Q: The target is a DUF86 domain-containing protein from Bacteroidota, possibly just one domain of it: MADDIKKFLQDILTCVVSIDIHLQNKRDYNLYTSNITIQRTVERELEIIGEAMNRVLLLKPDIEISFARIIVDLRNKVIHAYDAVNNDSIWKIIIKDIPILKAEVEALLKK

The starting binder is an antibody Fv: VH: QVQLQQSGAELSKPGASVKMSCKASGYTFTSYTMHWIKQRPGQGLEWIGYISAYYNYIEYNQNFKDKATLTADKSSSTAYMELSSLTSEDSAVYYCARARRYGDYWGQGTTLTVSS VL: DIQLTQSPSSLAVSAGDNVTMSCKSSQSLLHELTGENLLAWYQQKPGQSPKLLIYWASTRHSGVPDRFTGSGSGTDFTLTISRVQVEDLAIYYCHQDLLRDTFGGGTKLEIK

The predicted pose of the binder on its target:
């Protein structure tokens, strides 16, 4: 029951840590907006988070993760972006949403 | 129960500095941003900035970047705002608010009076 | 920065009336990645801190009576209060979090 869900939840945490690494353990908006390689890499990590969340929702649709559907939809928008994704939108997700996601996933894994 | 307890009223002189606090309880302090909002008597709400203790990241309203300094202490779950070079225009109630994308819990406010 | 313009600046109504107030944004508040309109409404009663009523344009915060309804999208948003009660005497502010946070100038509601 929990093993597949735990794996996907751990994958989410791994991606959150990876975002910190790609941002050089900094929260520097100018660094992010001036470096296309960092932007594309962060977008890829968010895509993986969305896929892992989708897998969790398929197995446990009532899981206690705020905005779980929105996180899955983010993956779809990143994958299918015709134009460059808006950097301000991604940055706000990193600053405001990712810490809450991490805390909720950590709480679920420590049960 | 989420609670934000702000420090008491301040009376200061022009040119001085003041540091006020906002102690958080009832939630994981680092998961939410902490916003600071100014309200002068009879006036509306003016956003000062926010701090993320998770990232040690601060964003200021440009009008306050030379006036306000935001800090946070994770070990005490307390956010701080320091106002420098006080003038009578800084006399106001100052609120802290916990936010995700909206301020769902607010402190009771700290009244600052800058007297001549 | 995004400007939020609230109207009217004040109004007075009788208890039991329905009221509508407007918040207009200088640019769309639709978040392209999440699909949510990042507009919130706050109530500030005399001598109190602001309290959240509505977030994401139309989602009622926990404990808020259902007579408070948020609507609108893009640049035009409305707060409706049905069957206004004496305790609804307050100033109502809209707020956006799409870019750097800004507040509207407020709408003062008085009860006759």
């Amino acid at each position: 029951m929990a093993d597949d869900i735990k794996k996907f939840l751990q994958d989410i945490l791994t991606c959150v840590v990876s975002i910190d690494i790609h941002l050089q353990n900094k929260r520097d908006y100018n660094l992010y907006t001036s470096n296309i390689t960092i932007q594309r890499t962060v977008e890829r990590e968010l895509e993986i988070i969305g896929e892992a969340m989708n897998r969790v929702l398929l197995l446990k649709p009532d899981i206690e993760i705020s905005f779980a559907r929105i996180i899955v939809d983010l993956r779809n928008k990143v994958i299918h972006a015709y134009d460059a994704v808006n950097n301000d939108s991604i940055w706000k997700i990193i600053i405001k949403d990712i810490p809450i996601l991490k805390a909720e996933v950590e709480a679920l894994l420590k049960k | 129960q989420v609670q934000l307890q702000q420090s008491g009223a301040e009376l200061s002189k022009p040119g001085a500095s003041v540091k006020m606090s906002c102690k958080a309880s009832g939630y994981t302090f680092t998961s939410y941003t902490m916003h600071w909002i100014k309200q002068r008597p009879g006036q509306g709400l003016e956003w000062i900035g926010y701090i993320s203790a998770y990232y040690n990241y601060i964003e200021y309203n440009q009008n306050f970047k030379d006036k306000a300094t935001l800090t946070a202490d994770k070990s005490s779950s307390t956010a701080y705002m320091e106002l420098s070079s006080l003038t009578s225009e800084d006399s106001a109630v100052y609120y802290c608010a916990r936010a995700r994308r909206y301020g769902d819990y607010w402190g009771q406010g700290t009244t600052l009076t800058v007297s001549s | 920065d995004i400007q939020l313009t609230q109207s009217p600046s004040s109004l007075a109504v009788s208890a039991g009336d329905n009221v509508t107030m407007s918040c207009k944004s200088s640019q769309s508040l639709l978040h392209e990645l999440t699909g949510e309109n990042l507009l919130a409404w706050y109530q500030q009663k005399p001598g109190q801190s602001p309290k959240l009523l509505i977030y994401w344009a139309s989602t009622r915060h926990s404990g808020v009576p259902d007579r408070f309804t948020g609507s609108g999208s893009g640049t035009d948003f409305t707060l409706t209060i049905s069957r206004v009660q004496v305790e609804d005497l307050a100033i109502y502010y809209c707020h956006q979090d799409l870019l750097r946070d800004t507040f509207g100038g407020g709408t003062k509601l008085e009860i006759k």

How does it sit on the target?

A: The structures and binding outcomes here are all computational predictions, not measurements. Numbering runs sequentially along each chain, and binder residues are marked heavy or light.

The site is mostly helical. Heavy Tyr50, Tyr54, Tyr55 and Tyr57, in CDR-H2, cover a patch around target Trp91, Ile95 and Pro99. Light Leu33 rests among target Leu74, Val85, Ile90 and Ile93. Light Asp97 pairs with target Lys92 and Lys96, light Asp101 with target Lys96, and heavy Arg101 with target Asp97. This design is the first parent.

Q: What happens with heavy Tyr54Ile and Tyr55Asp?

A: The calculation strongly disfavors this mutant. In the parent, heavy Tyr54 hydrogen-bonds to target Lys102, while heavy Tyr55 lies against target Ile94, Ile95 and Pro99 and bonds to Arg27. The mutant cannot be placed reliably, but a short, charged aspartate probably suits that largely nonpolar surface poorly.

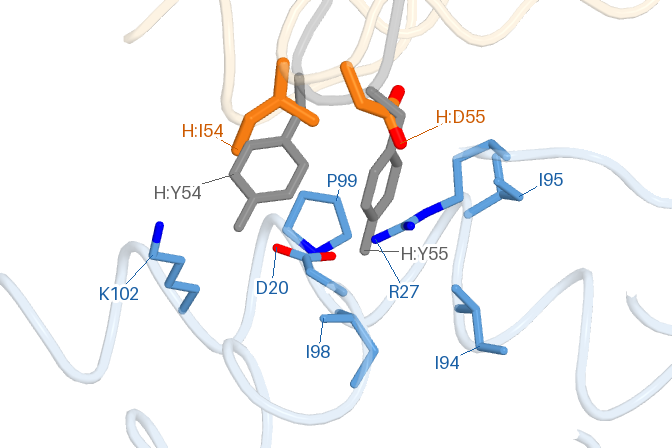
Heavy Tyr54Ile and Tyr55Asp overlaid on the parent's pose, with old side chains gray, new ones orange, and target residues including Arg27, Ile95 and Lys102 blue. Throughout, dashed lines are the polar contacts of just the one model drawn; the discussion ignores those that don't recur across predictions.

Q: And heavy Thr33Glu with light Leu33Glu?

A: The modelled interface deteriorates. Heavy Glu33 gains a salt bridge to target Lys96, but heavy Tyr50 loses its packing. Light Glu33 hydrogen-bonds to target Ser89 and the Asn86 backbone, giving up leucine's contacts with Val85, Ile90 and Ile93. The new polar bonds apparently cannot repay the lost hydrophobic contact.

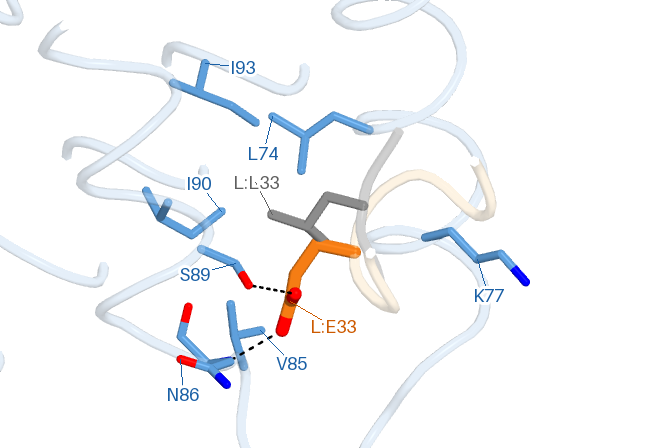
Light Leu33Glu among target Leu74, Val85, Ser89 and Ile93.

Q: How do heavy Tyr54Trp and Glu59Gln fare?

A: They are expected to reduce affinity sharply. No dependable pose emerges. Tryptophan may not reproduce tyrosine's fit against target Pro99 and Lys102, and glutamine removes a negative charge near target Lys92.

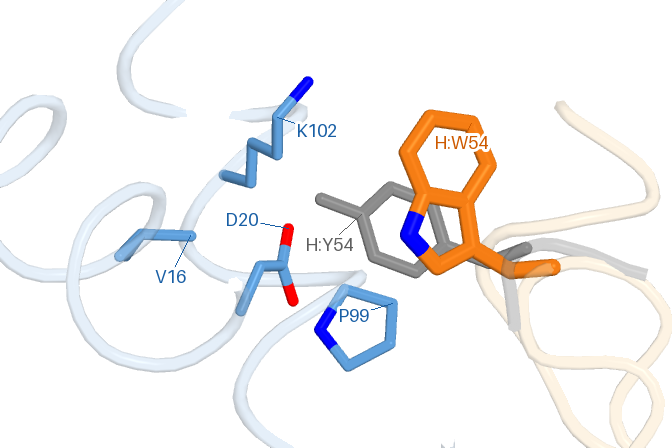
Heavy Tyr54Trp beside target Asp20, Pro99 and Lys102.

Q: What about heavy Tyr54Arg and Glu59Thr with light Leu98Phe?

A: This mutant is disfavored, and its placement is uncertain. Heavy Glu59 and light Leu98 only graze target Lys92 in the parent. Arginine would bring a positive charge near target Lys102, a possible source of repulsion.

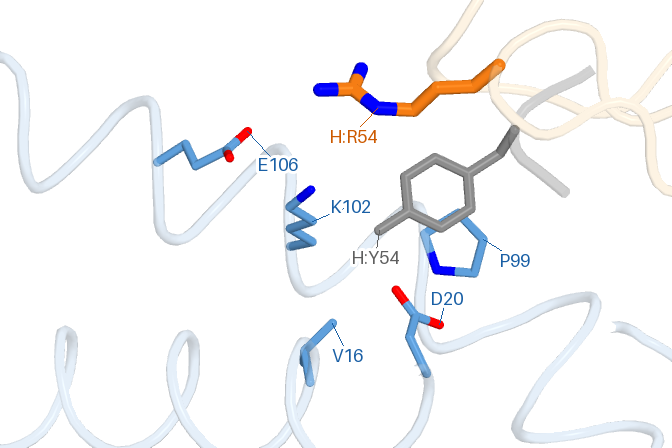
Heavy Tyr54Arg overlaid on the parent's pose near target Asp20, Lys102 and Glu106.

Q: Suppose heavy Arg100Tyr comes with light Thr34Asn and Glu36Ile?

A: Predicted affinity is about the same, so the parent stays. Heavy Tyr100 keeps arginine's packing against target Phe67 and Ile100 and adds Lys96. Light Asn34 still meets target Ile70, and light Ile36 now rests on it too. The extra contacts bring no clear benefit.

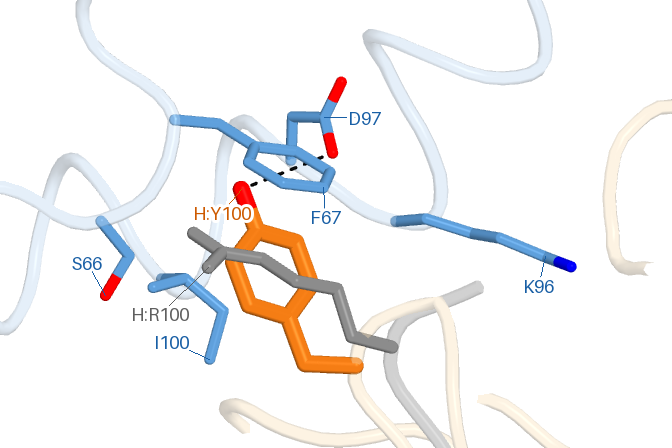
Heavy Arg100Tyr with target Phe67, Lys96 and Ile100.

Q: What do heavy Tyr55Thr and Tyr57Ala do alongside light Leu33Gly?

A: The modelled interface deteriorates badly, leaving no trustworthy pose. Heavy Tyr57 normally lies against target Arg27, Trp91 and Ile95. All three replacements shrink well-packed side chains, which likely weakens the hold of both chains at once.

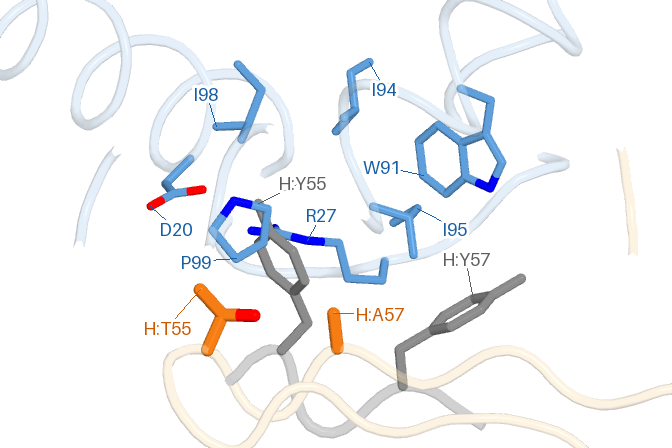
Heavy Tyr55Thr and Tyr57Ala facing target Arg27, Trp91 and Ile95.

Q: And heavy Tyr55Asn with light Thr34Asn?

A: A large loss of affinity is expected. The new contacts are uncertain, but light Asn34 also appears in the earlier neutral mutant, so suspicion falls on heavy Asn55. It can hydrogen-bond, yet lacks a ring to cover target Ile95 and Pro99.

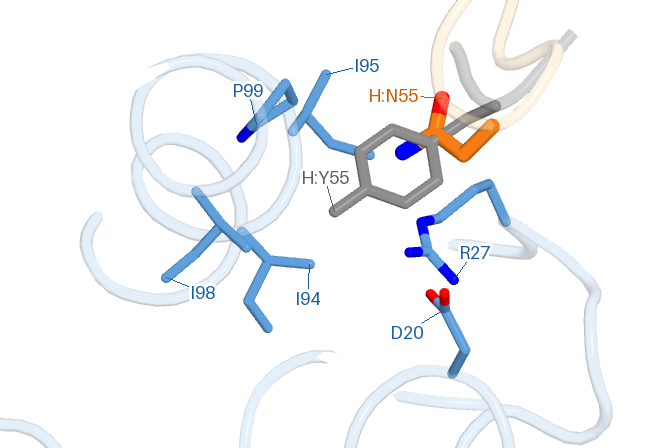
Heavy Tyr55Asn near target Arg27, Ile95 and Pro99.

Q: What comes of heavy Arg100Phe plus light Asp97Tyr?

A: The pair is heavily disfavored, with no reliable binding geometry. A ring at heavy position 100 seems tolerable from the neutral mutant, so the likelier cause is losing light Asp97's salt bridges to target Lys92 and Lys96.

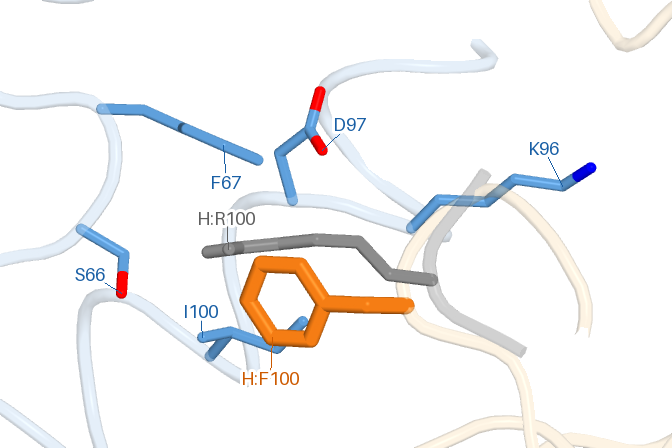
Heavy Arg100Phe overlaid on the parent's pose beside target Phe67, Asp97 and Ile100.

Q: How about heavy Ser52Asp with light Glu32Asp and Leu33Val?

A: Predicted affinity falls steeply, and the pose is unresolved. In the parent, light Glu32 and Leu33 both bond to target Lys77 through their backbones. Valine may reach less far toward target Leu74 and Ile93, while heavy Asp52 would put a charge near target Ile95.

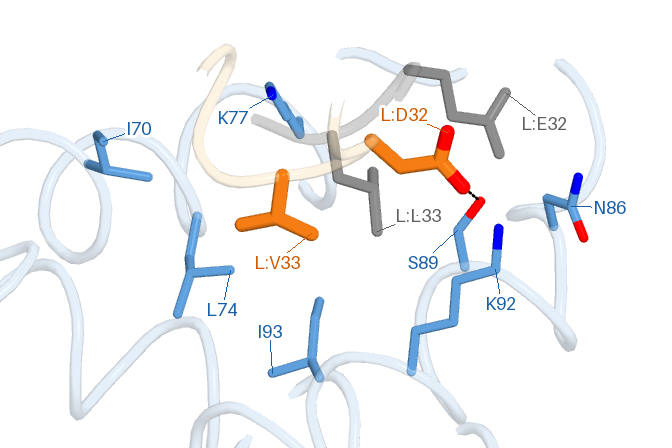
Light Leu33Val and Glu32Asp near target Leu74, Lys77 and Ser89.

Q: What if light Glu32Asp accompanies heavy Tyr102Trp?

A: The calculation favors this mutant, and it becomes the parent. Light Asp32 hydrogen-bonds to target Ser89, replacing the backbone bond to Lys77; the shorter acid may suit that spacing. Heavy Trp102, like the tyrosine, only brushes target Phe67. Elsewhere, heavy Arg100 gains packing against target Asp97 and light Glu36 against target Ile70, while light Leu33 loses target Val85. Neither replacement can take sole credit.

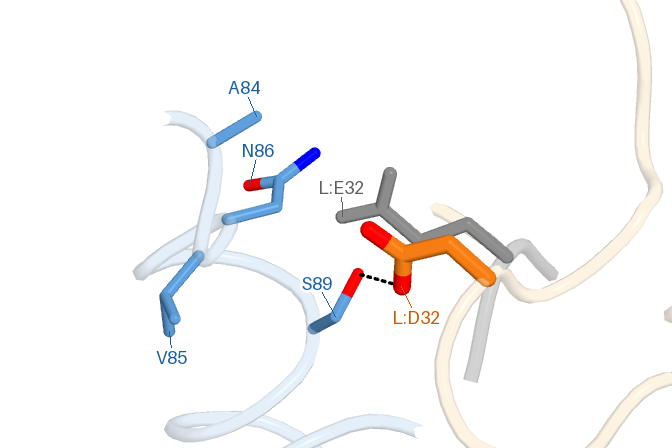
Light Glu32Asp beside target Val85, Asn86 and Ser89.

Q: On that parent, what do heavy Tyr50Arg and Tyr54Trp with light Thr34Ile give?

A: They are expected to reduce affinity greatly, and the mutant has no well-defined placement. Heavy Tyr50 lies on target Ile95 and Lys96, where arginine could meet repulsion. Heavy Tyr54 here bonds to target Asp20 and Lys102, and tryptophan lacks its hydroxyl.

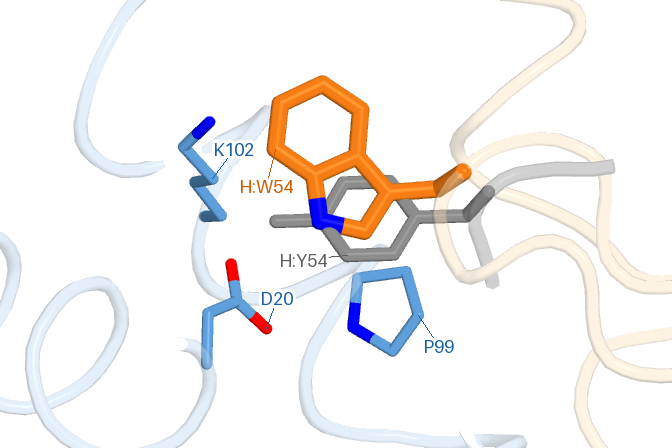
Heavy Tyr54Trp with target Asp20, Pro99 and Lys102.

Q: And heavy Ser31Met with light Leu99Asp?

A: The modelled interface worsens. Methionine keeps the contact with target Ile100 and reaches Ala103, but light Asp99 loses leucine's backbone hydrogen bond to target Lys92 and finds no stable partner. Heavy Tyr54 and light His31 also lose some packing. An acid near a lysine does not guarantee a salt bridge.

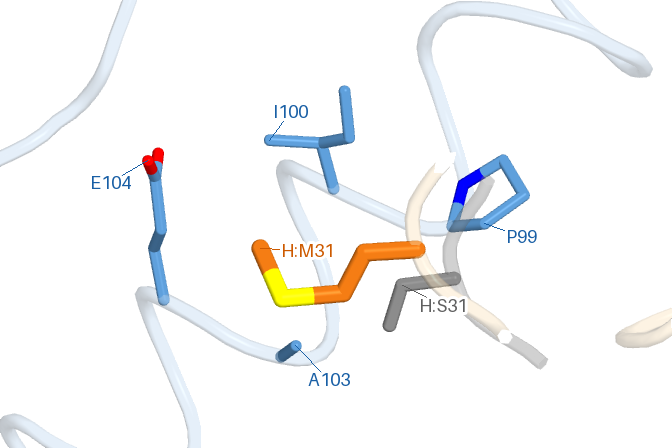
Heavy Ser31Met near target Pro99, Ile100 and Ala103.

Q: What follows from heavy Tyr50Thr and Tyr55Phe?

A: They are strongly disfavored. Threonine lets go of target Ile95 and Lys96. Phenylalanine still covers target Arg27, Ile95 and Pro99 but loses the hydrogen bonds to Asp20 and the Ile94 backbone. Both the missing ring and the missing hydroxyl may matter, and new light-chain salt bridges to target Lys92 do not compensate.

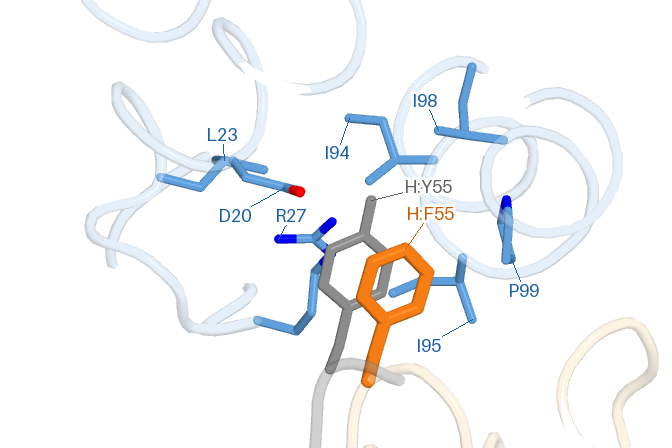
Heavy Tyr55Phe among target Asp20, Arg27, Ile94 and Pro99.

Q: How do light Leu38Tyr and His61Ala fare?

A: They are expected to enhance affinity, and both carry forward. Neither original residue holds the target steadily; light Tyr38 just skims target Ile70, and light Ala61 stays unengaged. Light Tyr55 gains packing against target Phe67 and heavy Arg100 bonds to target Ser66, but light Leu33 and heavy Tyr55 lose some packing. These mixed changes do not clearly explain the gain.

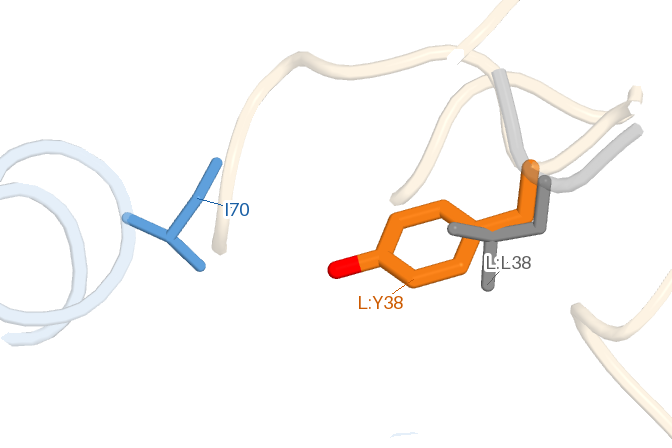
Light Leu38Tyr beside target Ile70.

Q: What about heavy Tyr32Ser, Tyr50Arg and Tyr55Val?

A: The modelled interface deteriorates severely. Serine loses target Ile100, arginine loses target Ile95 and Lys96, and valine retains only packing against target Arg27. Neighboring hydrogen bonds vanish too, suggesting that these rings help seat the whole heavy chain.

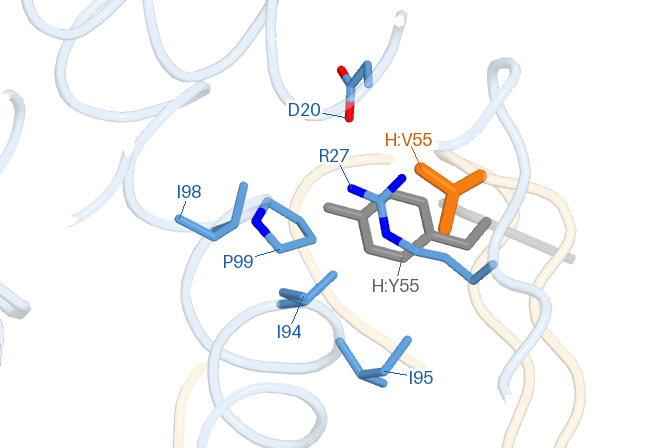
Heavy Tyr55Val facing target Arg27, Ile95 and Pro99.

Q: And heavy Tyr57Phe with light Asp32Thr and Asp97Leu?

A: The calculation disfavors them by a wide margin and settles on no convincing pose. Light Asp32 has little contact in this parent. More plausible costs are heavy Tyr57's hydrogen bond to target Trp91 and light Asp97's salt bridges to target Lys92 and Lys96.

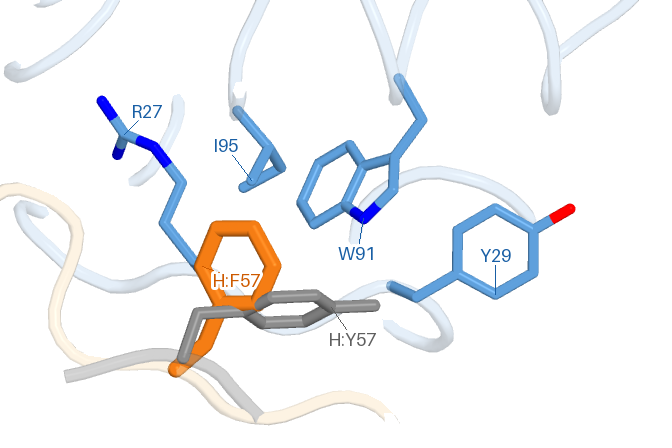
Heavy Tyr57Phe overlaid on the parent's pose near target Arg27, Trp91 and Ile95.

Q: What happens with heavy Ser31Ala, Ser52Gln and Arg100Tyr?

A: The modelled interface improves, making this mutant the parent. Alanine packs against target Ile100, which serine only grazes, and glutamine lightly touches target Ile95 and Pro99. Tyrosine keeps target Ile100 but gives up arginine's contacts with Ser66, Phe67 and Asp97. Light Leu33 regains target Val85 and Ser89, while heavy Tyr54 and Tyr55 each lose a hydrogen bond. Better overall seating is possible, but no replacement is isolated as the cause.

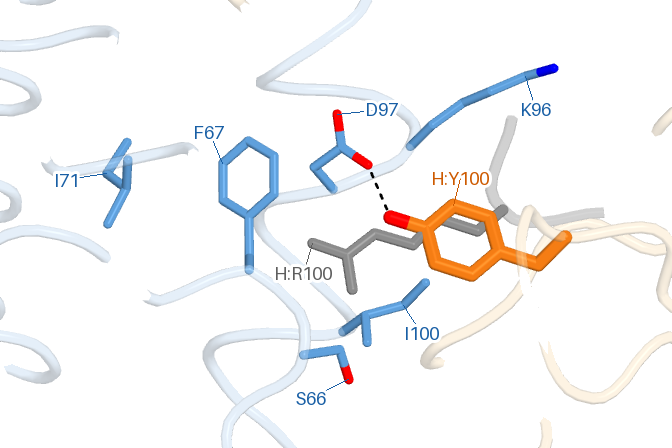
Heavy Arg100Tyr with target Ser66, Phe67, Asp97 and Ile100.

Q: How about heavy Tyr55Phe and Tyr57Asn with light Asp101Asn?

A: Affinity is expected to drop substantially. Heavy Phe55 loses the hydrogen bond to target Arg27 and the packing against Pro99. Heavy Asn57 scarcely reaches target Ile95, and uncharged light Asn101 forfeits the salt bridge to target Lys96. Even replacements of similar shape can remove useful chemistry.

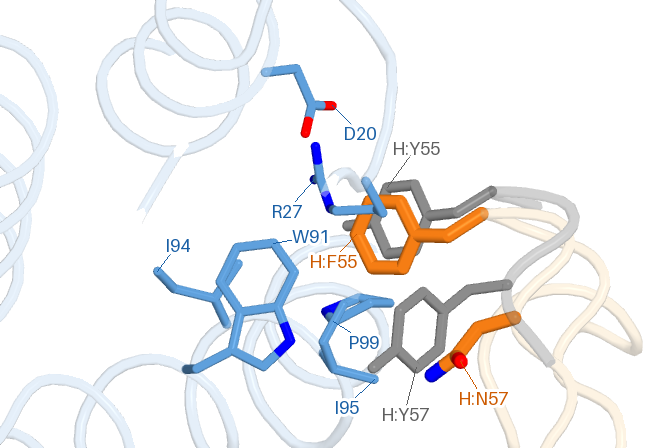
Heavy Tyr55Phe and Tyr57Asn near target Arg27, Trp91, Ile95 and Pro99.

Q: Which design comes out best overall?

A: The one carrying heavy Ser31Ala, Ser52Gln, Arg100Tyr and Tyr102Trp with light Glu32Asp, Leu38Tyr and His61Ala. The calculation strongly favors it over the start, and its interface is confidently predicted. Its sequence is: VH: QVQLQQSGAELSKPGASVKMSCKASGYTFTAYTMHWIKQRPGQGLEWIGYIQAYYNYIEYNQNFKDKATLTADKSSSTAYMELSSLTSEDSAVYYCARAYRWGDYWGQGTTLTVSS VL: DIQLTQSPSSLAVSAGDNVTMSCKSSQSLLHDLTGENYLAWYQQKPGQSPKLLIYWASTRASGVPDRFTGSGSGTDFTLTISRVQVEDLAIYYCHQDLLRDTFGGGTKLEIK

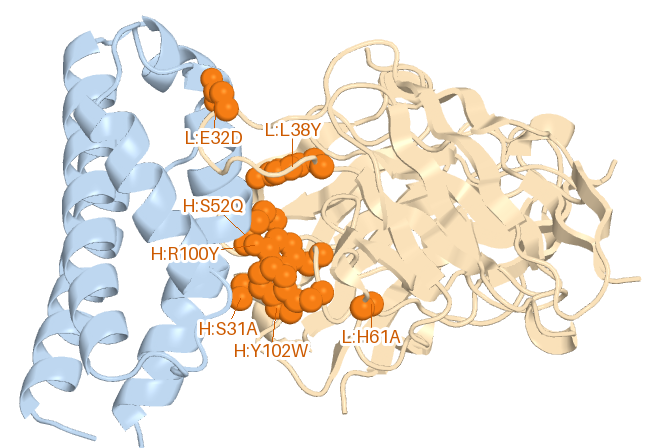
The whole final complex, with the target pale blue, the binder pale orange, and side chains that differ from the start as orange spheres.

Q: So what does this target want from a binder?

A: The predictions favor tyrosines at heavy positions 50, 55 and 57, with rings covering target Ile95 and Pro99 and hydrogen bonds to Arg27 and Trp91. They also favor keeping heavy Tyr54, although its contacts fade in the final design. Light position 33 suits leucine, against target Leu74, Val85 and Ile90. Charges are best matched, with light Asp97 and Asp101 facing target Lys96, and heavy Arg101 facing target Asp97.

The room for change lies around that core. The favored design sets heavy Ala31 and Tyr100 beside heavy Tyr32 on target Ile100, bonds light Asp32 to target Ser89, and lays light Tyr38 against target Lys92. Every mutant combines replacements, so these individual preferences remain inferences. Still, the predictions consistently disfavor mutants that replace the CDR-H2 tyrosines, even with other aromatics, that shorten or charge light Leu33, or that neutralize the light-chain acids facing target Lys96.